Side-chain changes in a nanobody directed at a CheW-like domain from Deferribacter

The nanobody covers a surface of the CheW-like domain-containing protein from Deferribacter that is built mostly from strands, with a short helical segment and adjoining loops. Along one strand, aspartates alternate with hydrophobic residues, and aromatic and basic side chains lie nearby. All structures and all shifts in binding described here come from computation, and none has been checked by measurement.

The target sequence is: MFLFYIKNISFAIGLKSIVFTKNLVKISKYPGLRPPLLTFYFYDEKVIPIYNLGYFFNENSLEFKDLIFIGNEEKTIALVADDMDVADNYEYVKCDDVSNLSFIEKNKLLVFNGRKHLIIDENKLLNAKELHIKG

The starting nanobody is: QVQLVESGGGLVQPGGSLRLSCAASGFTFSDYGMSWVRQAPGEGFEWVSSILSNGITIDGDSAKGRFTTSRDDAKNTLYLQMSNLQPEDTGVYYCATGRGLIRPSYIDSWGQGTQVTVSS

Predicted structure:
Amino acid sequence: MFLFYIKNISFAIGLKSIVFTKNLVKISKYPGLRPPLLTFYFYDEKVIPIYNLGYFFNENSLEFKDLIFIGNEEKTIALVADDMDVADNYEYVKCDDVSNLSFIEKNKLLVFNGRKHLIIDENKLLNAKELHIKG
Amino acid sequence: QVQLVESGGGLVQPGGSLRLSCAASGFTFSDYGMSWVRQAPGEGFEWVSSILSNGITIDGDSAKGRFTTSRDDAKNTLYLQMSNLQPEDTGVYYCATGRGLIRPSYIDSWGQGTQVTVSS
Repeated sequence: MFLFYIKNISFAIGLKSIVFTKNLVKISKYPGLRPPLLTFYFYDEKVIPIYNLGYFFNENSLEFKDLIFIGNEEKTIALVADDMDVADNYEYVKCDDVSNLSFIEKNKLLVFNGRKHLIIDENKLLNAKELHIKG
Repeated sequence: QVQLVESGGGLVQPGGSLRLSCAASGFTFSDYGMSWVRQAPGEGFEWVSSILSNGITIDGDSAKGRFTTSRDDAKNTLYLQMSNLQPEDTGVYYCATGRGLIRPSYIDSWGQGTQVTVSS
């Protein structure tokens, strides 16, 4: 599992969902964009939107260390993060009503090193109306 | 007890290649993910790459397109093939494993390191 963090918020996603990562040197919010959309990254011949998922948890910082590219051949987005890790060993715990976000697993959390992580479904994330992603 | 011993470092000219090896013992190597981490003189640790127990790799920004990480579970050995080396790649390269594979605070075991020097 790939793990990433925004302040005290911990996320997990399948490692196959990661296209690549990049050290974030500097990011400026593009004027007029609605949160969680911050700006765009130009990669090859593609324009890739950059999101701050911390927005949904009232974390509005613009200082991040990492840029995480998530997707597949058809669609790619980028997420900002303060830190990241990869783990071979972790546990699941059953929970009720984990989150109202459409792209977060509803009934379980990932536990790694004593921390609970929200589990992201890649396909739901890439089509999430909370992100205003168009097909 | 976990032991990790790196080898294959040395002096190389810019544009050159090196292959690092890490001999592992004291644990079931095939059950654990492994990482390469480097430290330039006077700097903090920089994650280079990781390989999971199932053989899937993930590369850090500095390694992308130039370094290849592999493992041989029959020989309990981790490898780093480095190509197109530049002076900024100079440092001590560590073999590592732990609960996590990227963050140094979650890495439980480190080798002693092998020196890589890229200089004309």

Residues are numbered sequentially along each chain, without an antibody numbering scheme. In the starting model, the binder's CDR3 lies along target residues D83 to V86 and reaches F112 and N113. CDR2 covers the target's F2, L15, I18 and V86, and joins CDR1 in hydrogen bonding to D88, while the framework meets F20, K22, N23 and M84. Each design makes a change to the current lead, initially the starting nanobody, and is compared with it.

The first design carries R103L in CDR3, where the arginine rests against the target's D83, M84 and D85 and forms a salt bridge with D83. Predicted affinity decreases sharply, and the leucine variant cannot be placed reliably on the target. The likely cost is the positive charge, since in this background R103 supplies the only salt bridge to these aspartates.

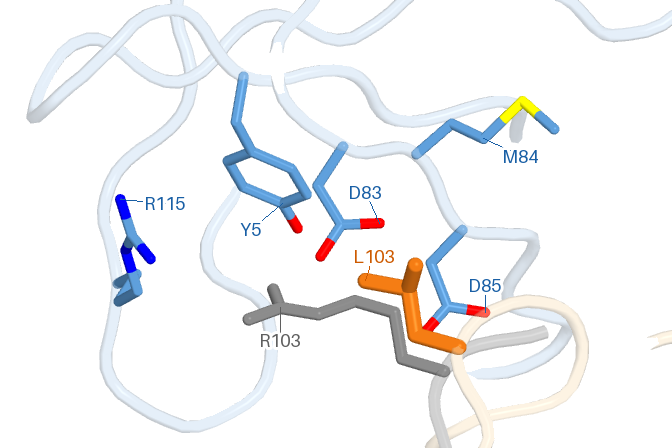
R103L overlaid on the earlier design's pose near target D83, M84 and D85, with the old side chain gray, the new one orange and target residues blue. Only one of the repeated predictions is pictured each time, with dashes for its possible hydrogen bonds; the text follows the consensus of the predictions, so the two can differ.

L101I alters a CDR3 residue whose backbone hydrogen bonds to the target's D85 and to the backbone of V86. The change is predicted to weaken binding greatly, and no dependable model of the complex emerges. Isoleucine keeps the size and hydrophobicity of leucine but branches closer to the main chain, so the backbone pairing may be sensitive to side-chain shape.

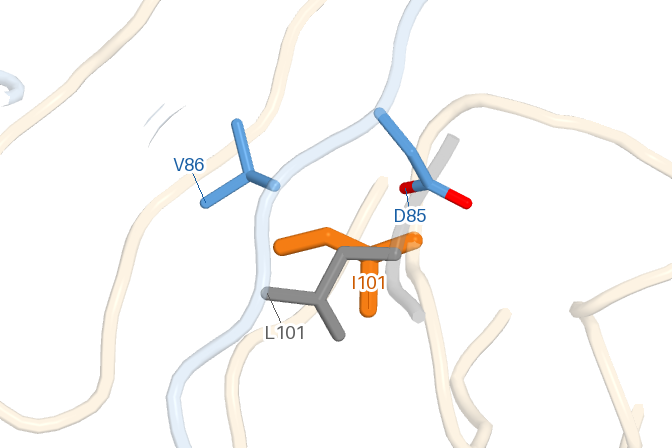
L101I beside target D85 and V86.

In CDR2, I56D replaces an isoleucine that lies against the target's L15. Predicted affinity increases, and this design becomes the current lead. The aspartate gives up the contact with L15 and forms a salt bridge with the neighbouring K16. At this edge of the hydrophobic patch, pairing with a lysine appears to be worth more than a little nonpolar contact.

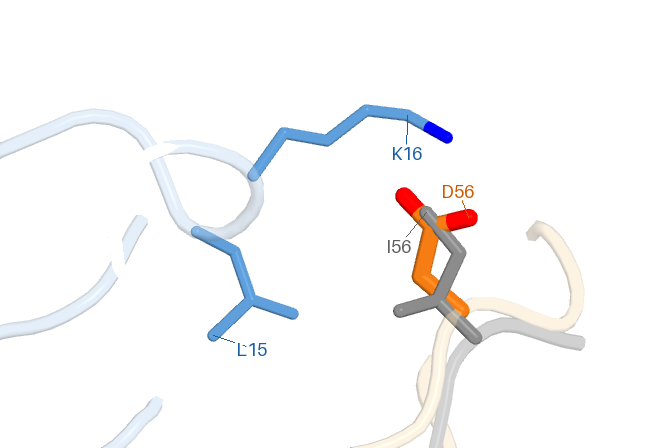
I56D with target L15 and K16.

The next design makes the change I102K in CDR3. The isoleucine sits against the target's M84, D85 and V86, and its backbone hydrogen bonds to D85. With lysine, binding is predicted to weaken severely, and the binder's position becomes uncertain. Although an aspartate is close, a charged side chain is probably a poor partner for the methionine and valine on either side of it.

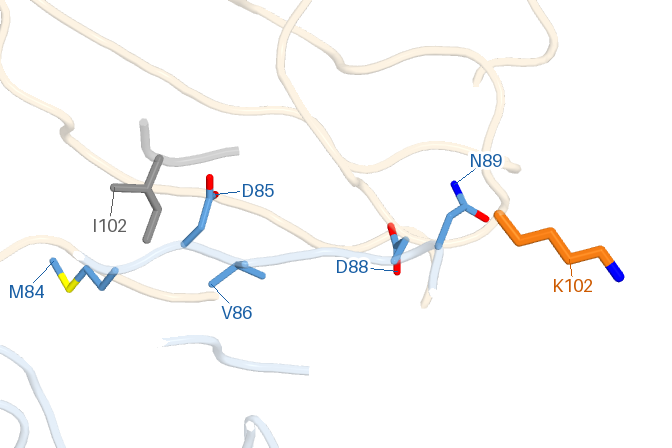
I102K superposed on the earlier pose, with target M84, D85, V86, D88 and N89.

L52H changes the CDR2 leucine that contacts the target's L15, V86 and D88. A large decrease in predicted affinity follows, with no trustworthy arrangement of the two proteins. The leucine spans hydrophobic residues from separate parts of the target chain, a role that a flat, polar imidazole plausibly cannot fill.

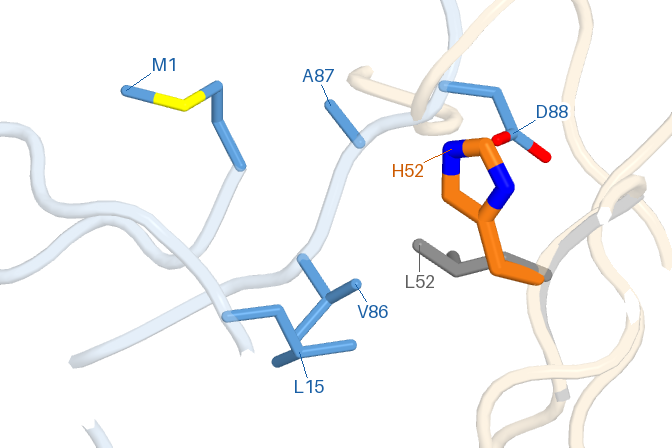
L52H superposed on the earlier pose, near target L15, V86, A87 and D88.

L101F puts an aromatic ring in place of the binder leucine, which in the current lead touches the target's V86 as well as making its backbone hydrogen bonds to D85 and V86. This is predicted to weaken binding substantially, and the model does not settle on a binding mode. Taken with the isoleucine result, it suggests that hydrophobicity alone is insufficient here and that the side chain must also have a suitable shape.

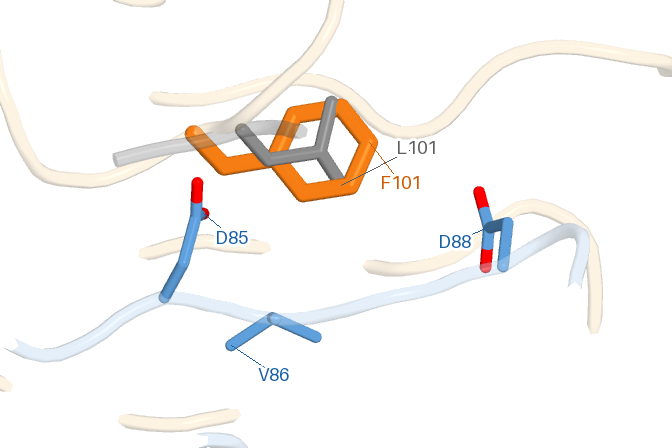
L101F next to target D85, V86 and D88.

With I102H, histidine replaces the isoleucine that covers the target's M84, D85 and V86. Predicted affinity decreases steeply, and the complex cannot be modelled with any certainty. Like lysine, histidine presumably brings polar atoms to a spot better served by a compact hydrocarbon.

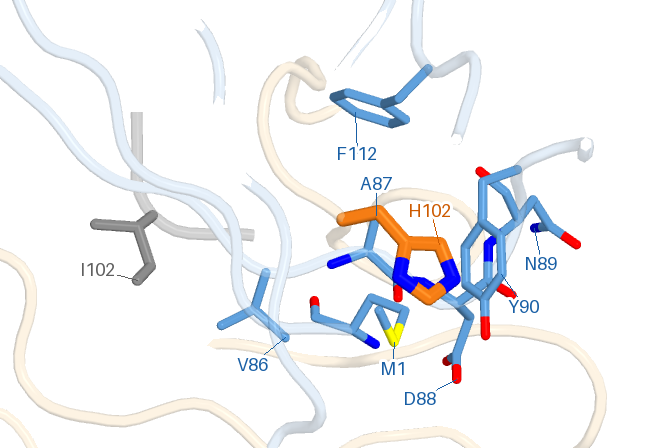
I102H overlaid on the earlier pose, with target residues including V86, A87, D88, N89 and F112.

Further along CDR3, Y106R replaces a tyrosine that leans on the target's F112 and N113 and hydrogen bonds to N113. The change is predicted to strengthen binding and is carried forward, making I56D+Y106R the current lead. The arginine keeps contact with F112, lies against D85, forms salt bridges with D83 and D85, and hydrogen bonds to the backbone of M84. The binder's R103 meanwhile loses its packing against M84 and D85 and is no longer close to the like charge of the target's R115. A long cationic side chain seems well suited to a position from which it can reach both an aromatic ring and the aspartates.

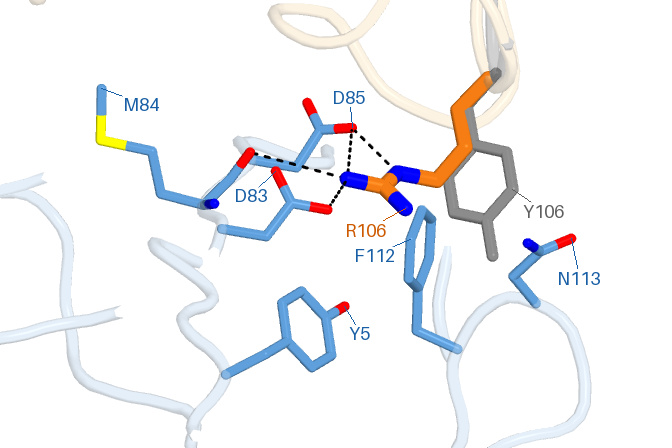
Y106R among target Y5, D83, M84, D85, F112 and N113.

S53G removes a CDR2 side chain from a residue that hydrogen bonds to the target's D88 through both its hydroxyl and its backbone. Predicted affinity is essentially unchanged, and the current lead keeps its serine. Glycine preserves the backbone bond to D88, which suggests that the hydroxyl adds little.

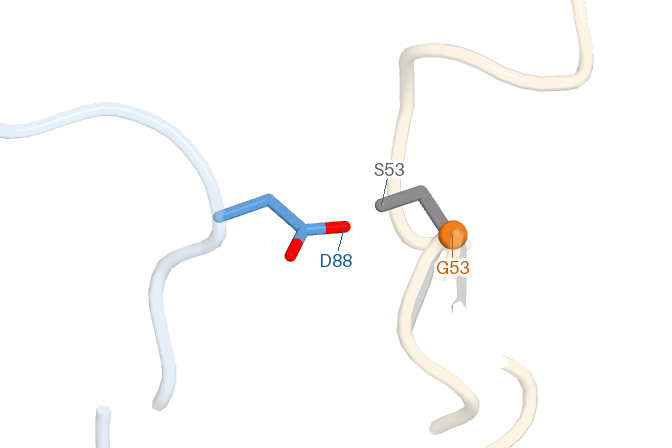
S53G beside target D88.

G100S adds a side chain to a CDR3 glycine that only grazes the target's D85, V86 and F112. Binding is predicted to weaken. The serine gains a hydrogen bond to D85, but its neighbours lose contacts: the binder's R99 leaves F112, L101 loses its backbone pairing with V86, and I102 loses its backbone bond to D85. Even a small side chain apparently shifts the loop, at a cost that the new bond does not repay.

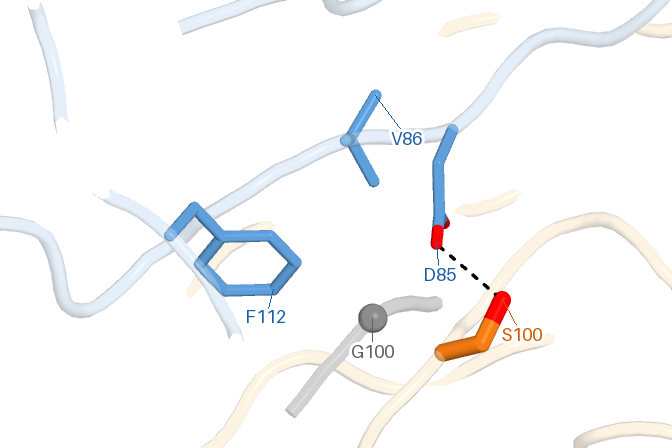
G100S with target D85, V86 and F112.

I102D introduces an acid where the isoleucine meets the target's M84, D85 and V86. Here predicted affinity decreases greatly, and no credible placement of the binder results. Aspartate removes hydrophobic surface and would probably also be repelled by D85. Since lysine also fares badly, the sign of the charge is unlikely to be the main issue.

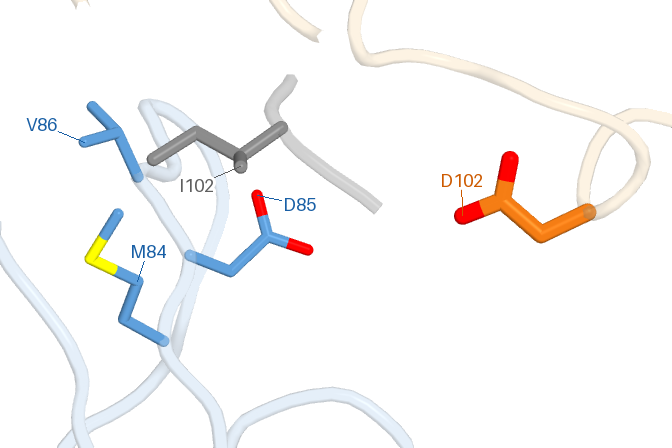
I102D superposed on the earlier pose, beside target M84, D85 and V86.

I102P substitutes proline for the same isoleucine, whose contacts include the backbone hydrogen bond to the target's D85. The design is predicted to weaken binding drastically and leaves the geometry of the complex unresolved. Proline is nonpolar, but it constrains the main chain and has no amide hydrogen to donate. Together, the replacements at this position suggest a need for both hydrophobic bulk and an ordinary backbone.

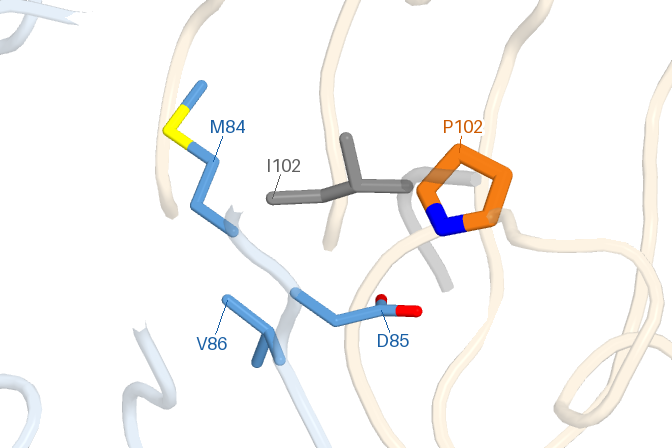
I102P overlaid on the earlier pose, beside target M84, D85 and V86.

R99V shortens a CDR3 residue that rests on the target's F112 and hydrogen bonds to N113. There is no appreciable shift in predicted affinity, so the arginine stays. Valine makes only glancing contact with V86, A87, F112 and N113, which implies that the arginine's interactions at this margin are dispensable.

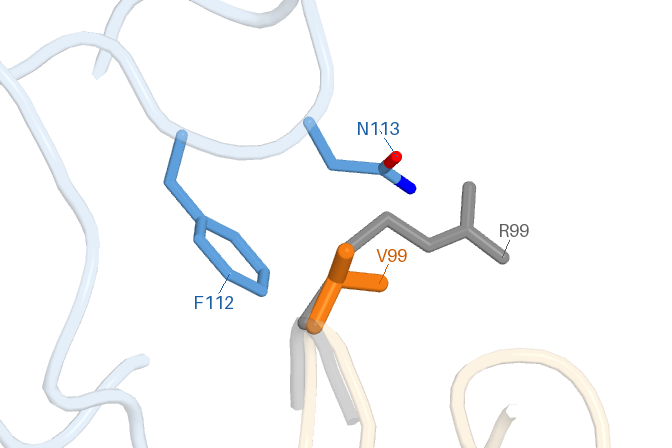
R99V near target F112 and N113.

L101G strips away the side chain that touches the target's V86, at the residue whose backbone bonds to D85 and V86. Predicted affinity decreases heavily, and the binder has no well-defined position. Glycine could in principle make the same backbone bonds, but it offers no packing and makes the loop more flexible. As isoleucine and phenylalanine are also disfavored, leucine's particular shape may help hold this segment in register, though the contacts do not show how.

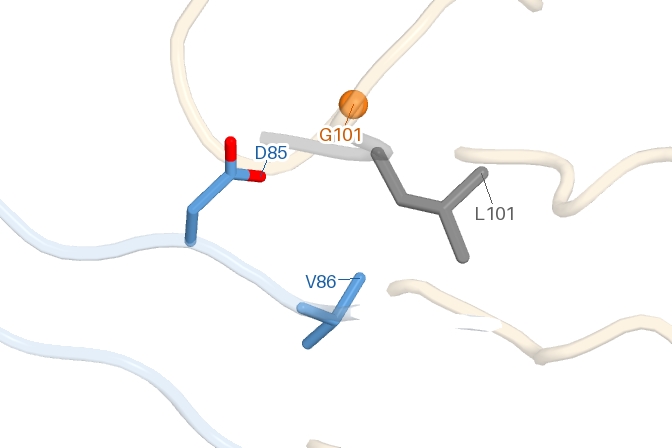
L101G beside target D85 and V86.

R103L is now made in the I56D+Y106R background, where the arginine's remaining contact is its salt bridge with the target's D83. The change is predicted to strengthen binding and joins the current lead. Leucine lies against D83 and D85, and the binder's R106 rearranges. It gives up its salt bridge to D83, its bond to the M84 backbone and its packing on D85, but keeps the D85 salt bridge and gains packing and a hydrogen bond with the target's Y5, while approaching the like charge of R115. The contrast with the first design suggests that the charge at binder position 103 becomes expendable once R106 serves the acidic patch.

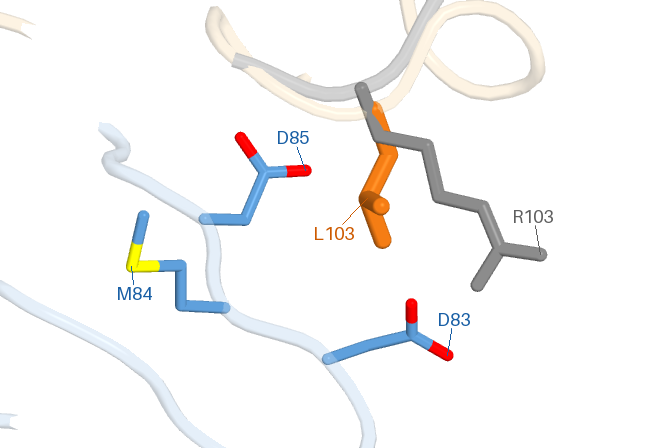
R103L against target D83, M84 and D85.

R106Y restores the original tyrosine in place of an arginine that now contacts the target's Y5 and F112, pairs with D85 and sits near R115. Predicted affinity decreases markedly, and the complex is no longer modelled convincingly. This design retains I56D and R103L, so the acceptance of leucine at position 103 evidently depends on R106 and cannot be credited to D56 alone. The probable reason is that neither binder position now offers the aspartates a positive charge.

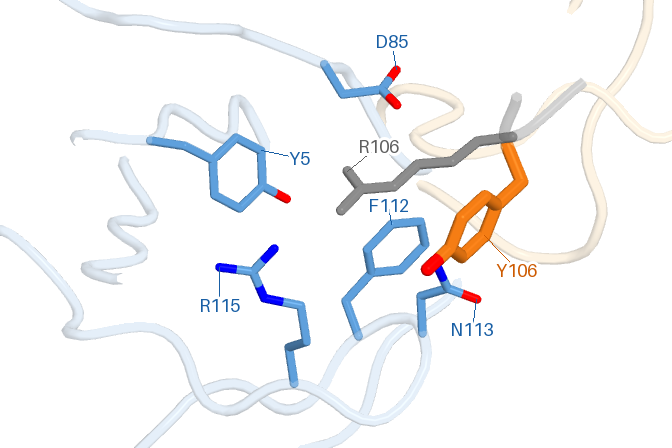
R106Y superposed on the earlier pose, with target Y5, D85, F112, N113 and R115.

R106L exchanges that same arginine, with its contacts to the target's Y5, D85 and F112, for an aliphatic residue. Binding is predicted to weaken greatly, again without a reliable model of the complex. Leucine might pack against the aromatic rings and would avoid repulsion by R115, but like tyrosine it cannot form a salt bridge with D85, which points to the charge as the feature that matters.

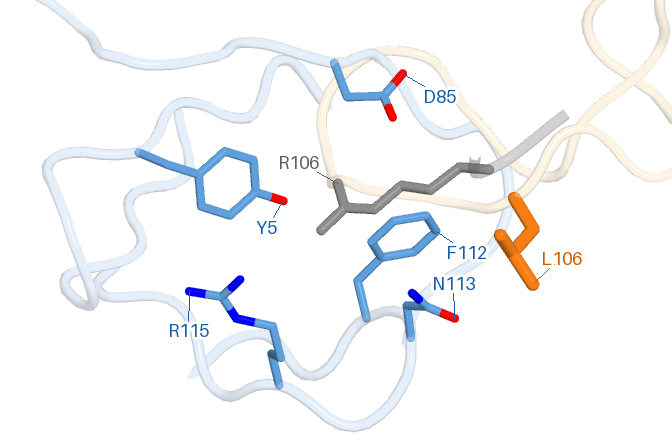
R106L overlaid on the earlier pose, with target Y5, D85, F112, N113 and R115.

The best design overall is I56D+R103L+Y106R, whose predicted affinity is far higher than that of the starting nanobody and whose interface is modelled with confidence. In this model the binder's D61 forms a salt bridge with the target's K22. The salt bridge between binder D56 and target K16 is no longer seen, so the lasting contribution of D56 is uncertain.

Its sequence is: QVQLVESGGGLVQPGGSLRLSCAASGFTFSDYGMSWVRQAPGEGFEWVSSILSNGDTIDGDSAKGRFTTSRDDAKNTLYLQMSNLQPEDTGVYYCATGRGLILPSRIDSWGQGTQVTVSS

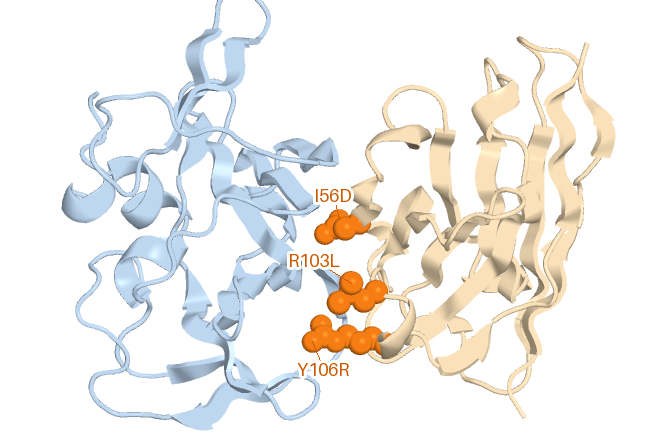
The final complex, with the target pale blue, the binder pale orange and the side chains that differ from the start as orange spheres.

The predictions favor a binder that pairs its CDR3 backbone with the target's D85 and V86, using glycine at position 100, leucine at 101 and isoleucine at 102. They also favor leucine at binder position 52, over the target's L15 and V86, and a positive charge directed at D83 and D85. That charge is best supplied by arginine at 106, which can also reach the target's Y5 and F112, and with it in place leucine is preferred at 103. Aspartate is favored over isoleucine at binder position 56, near the target's K16, while positions 53 and 99 tolerate smaller residues. The changes to avoid are adding a side chain at 100, reshaping the one at 101, placing a polar residue at 52 or 102 or a proline at 102, and leaving both 103 and 106 without a positive charge.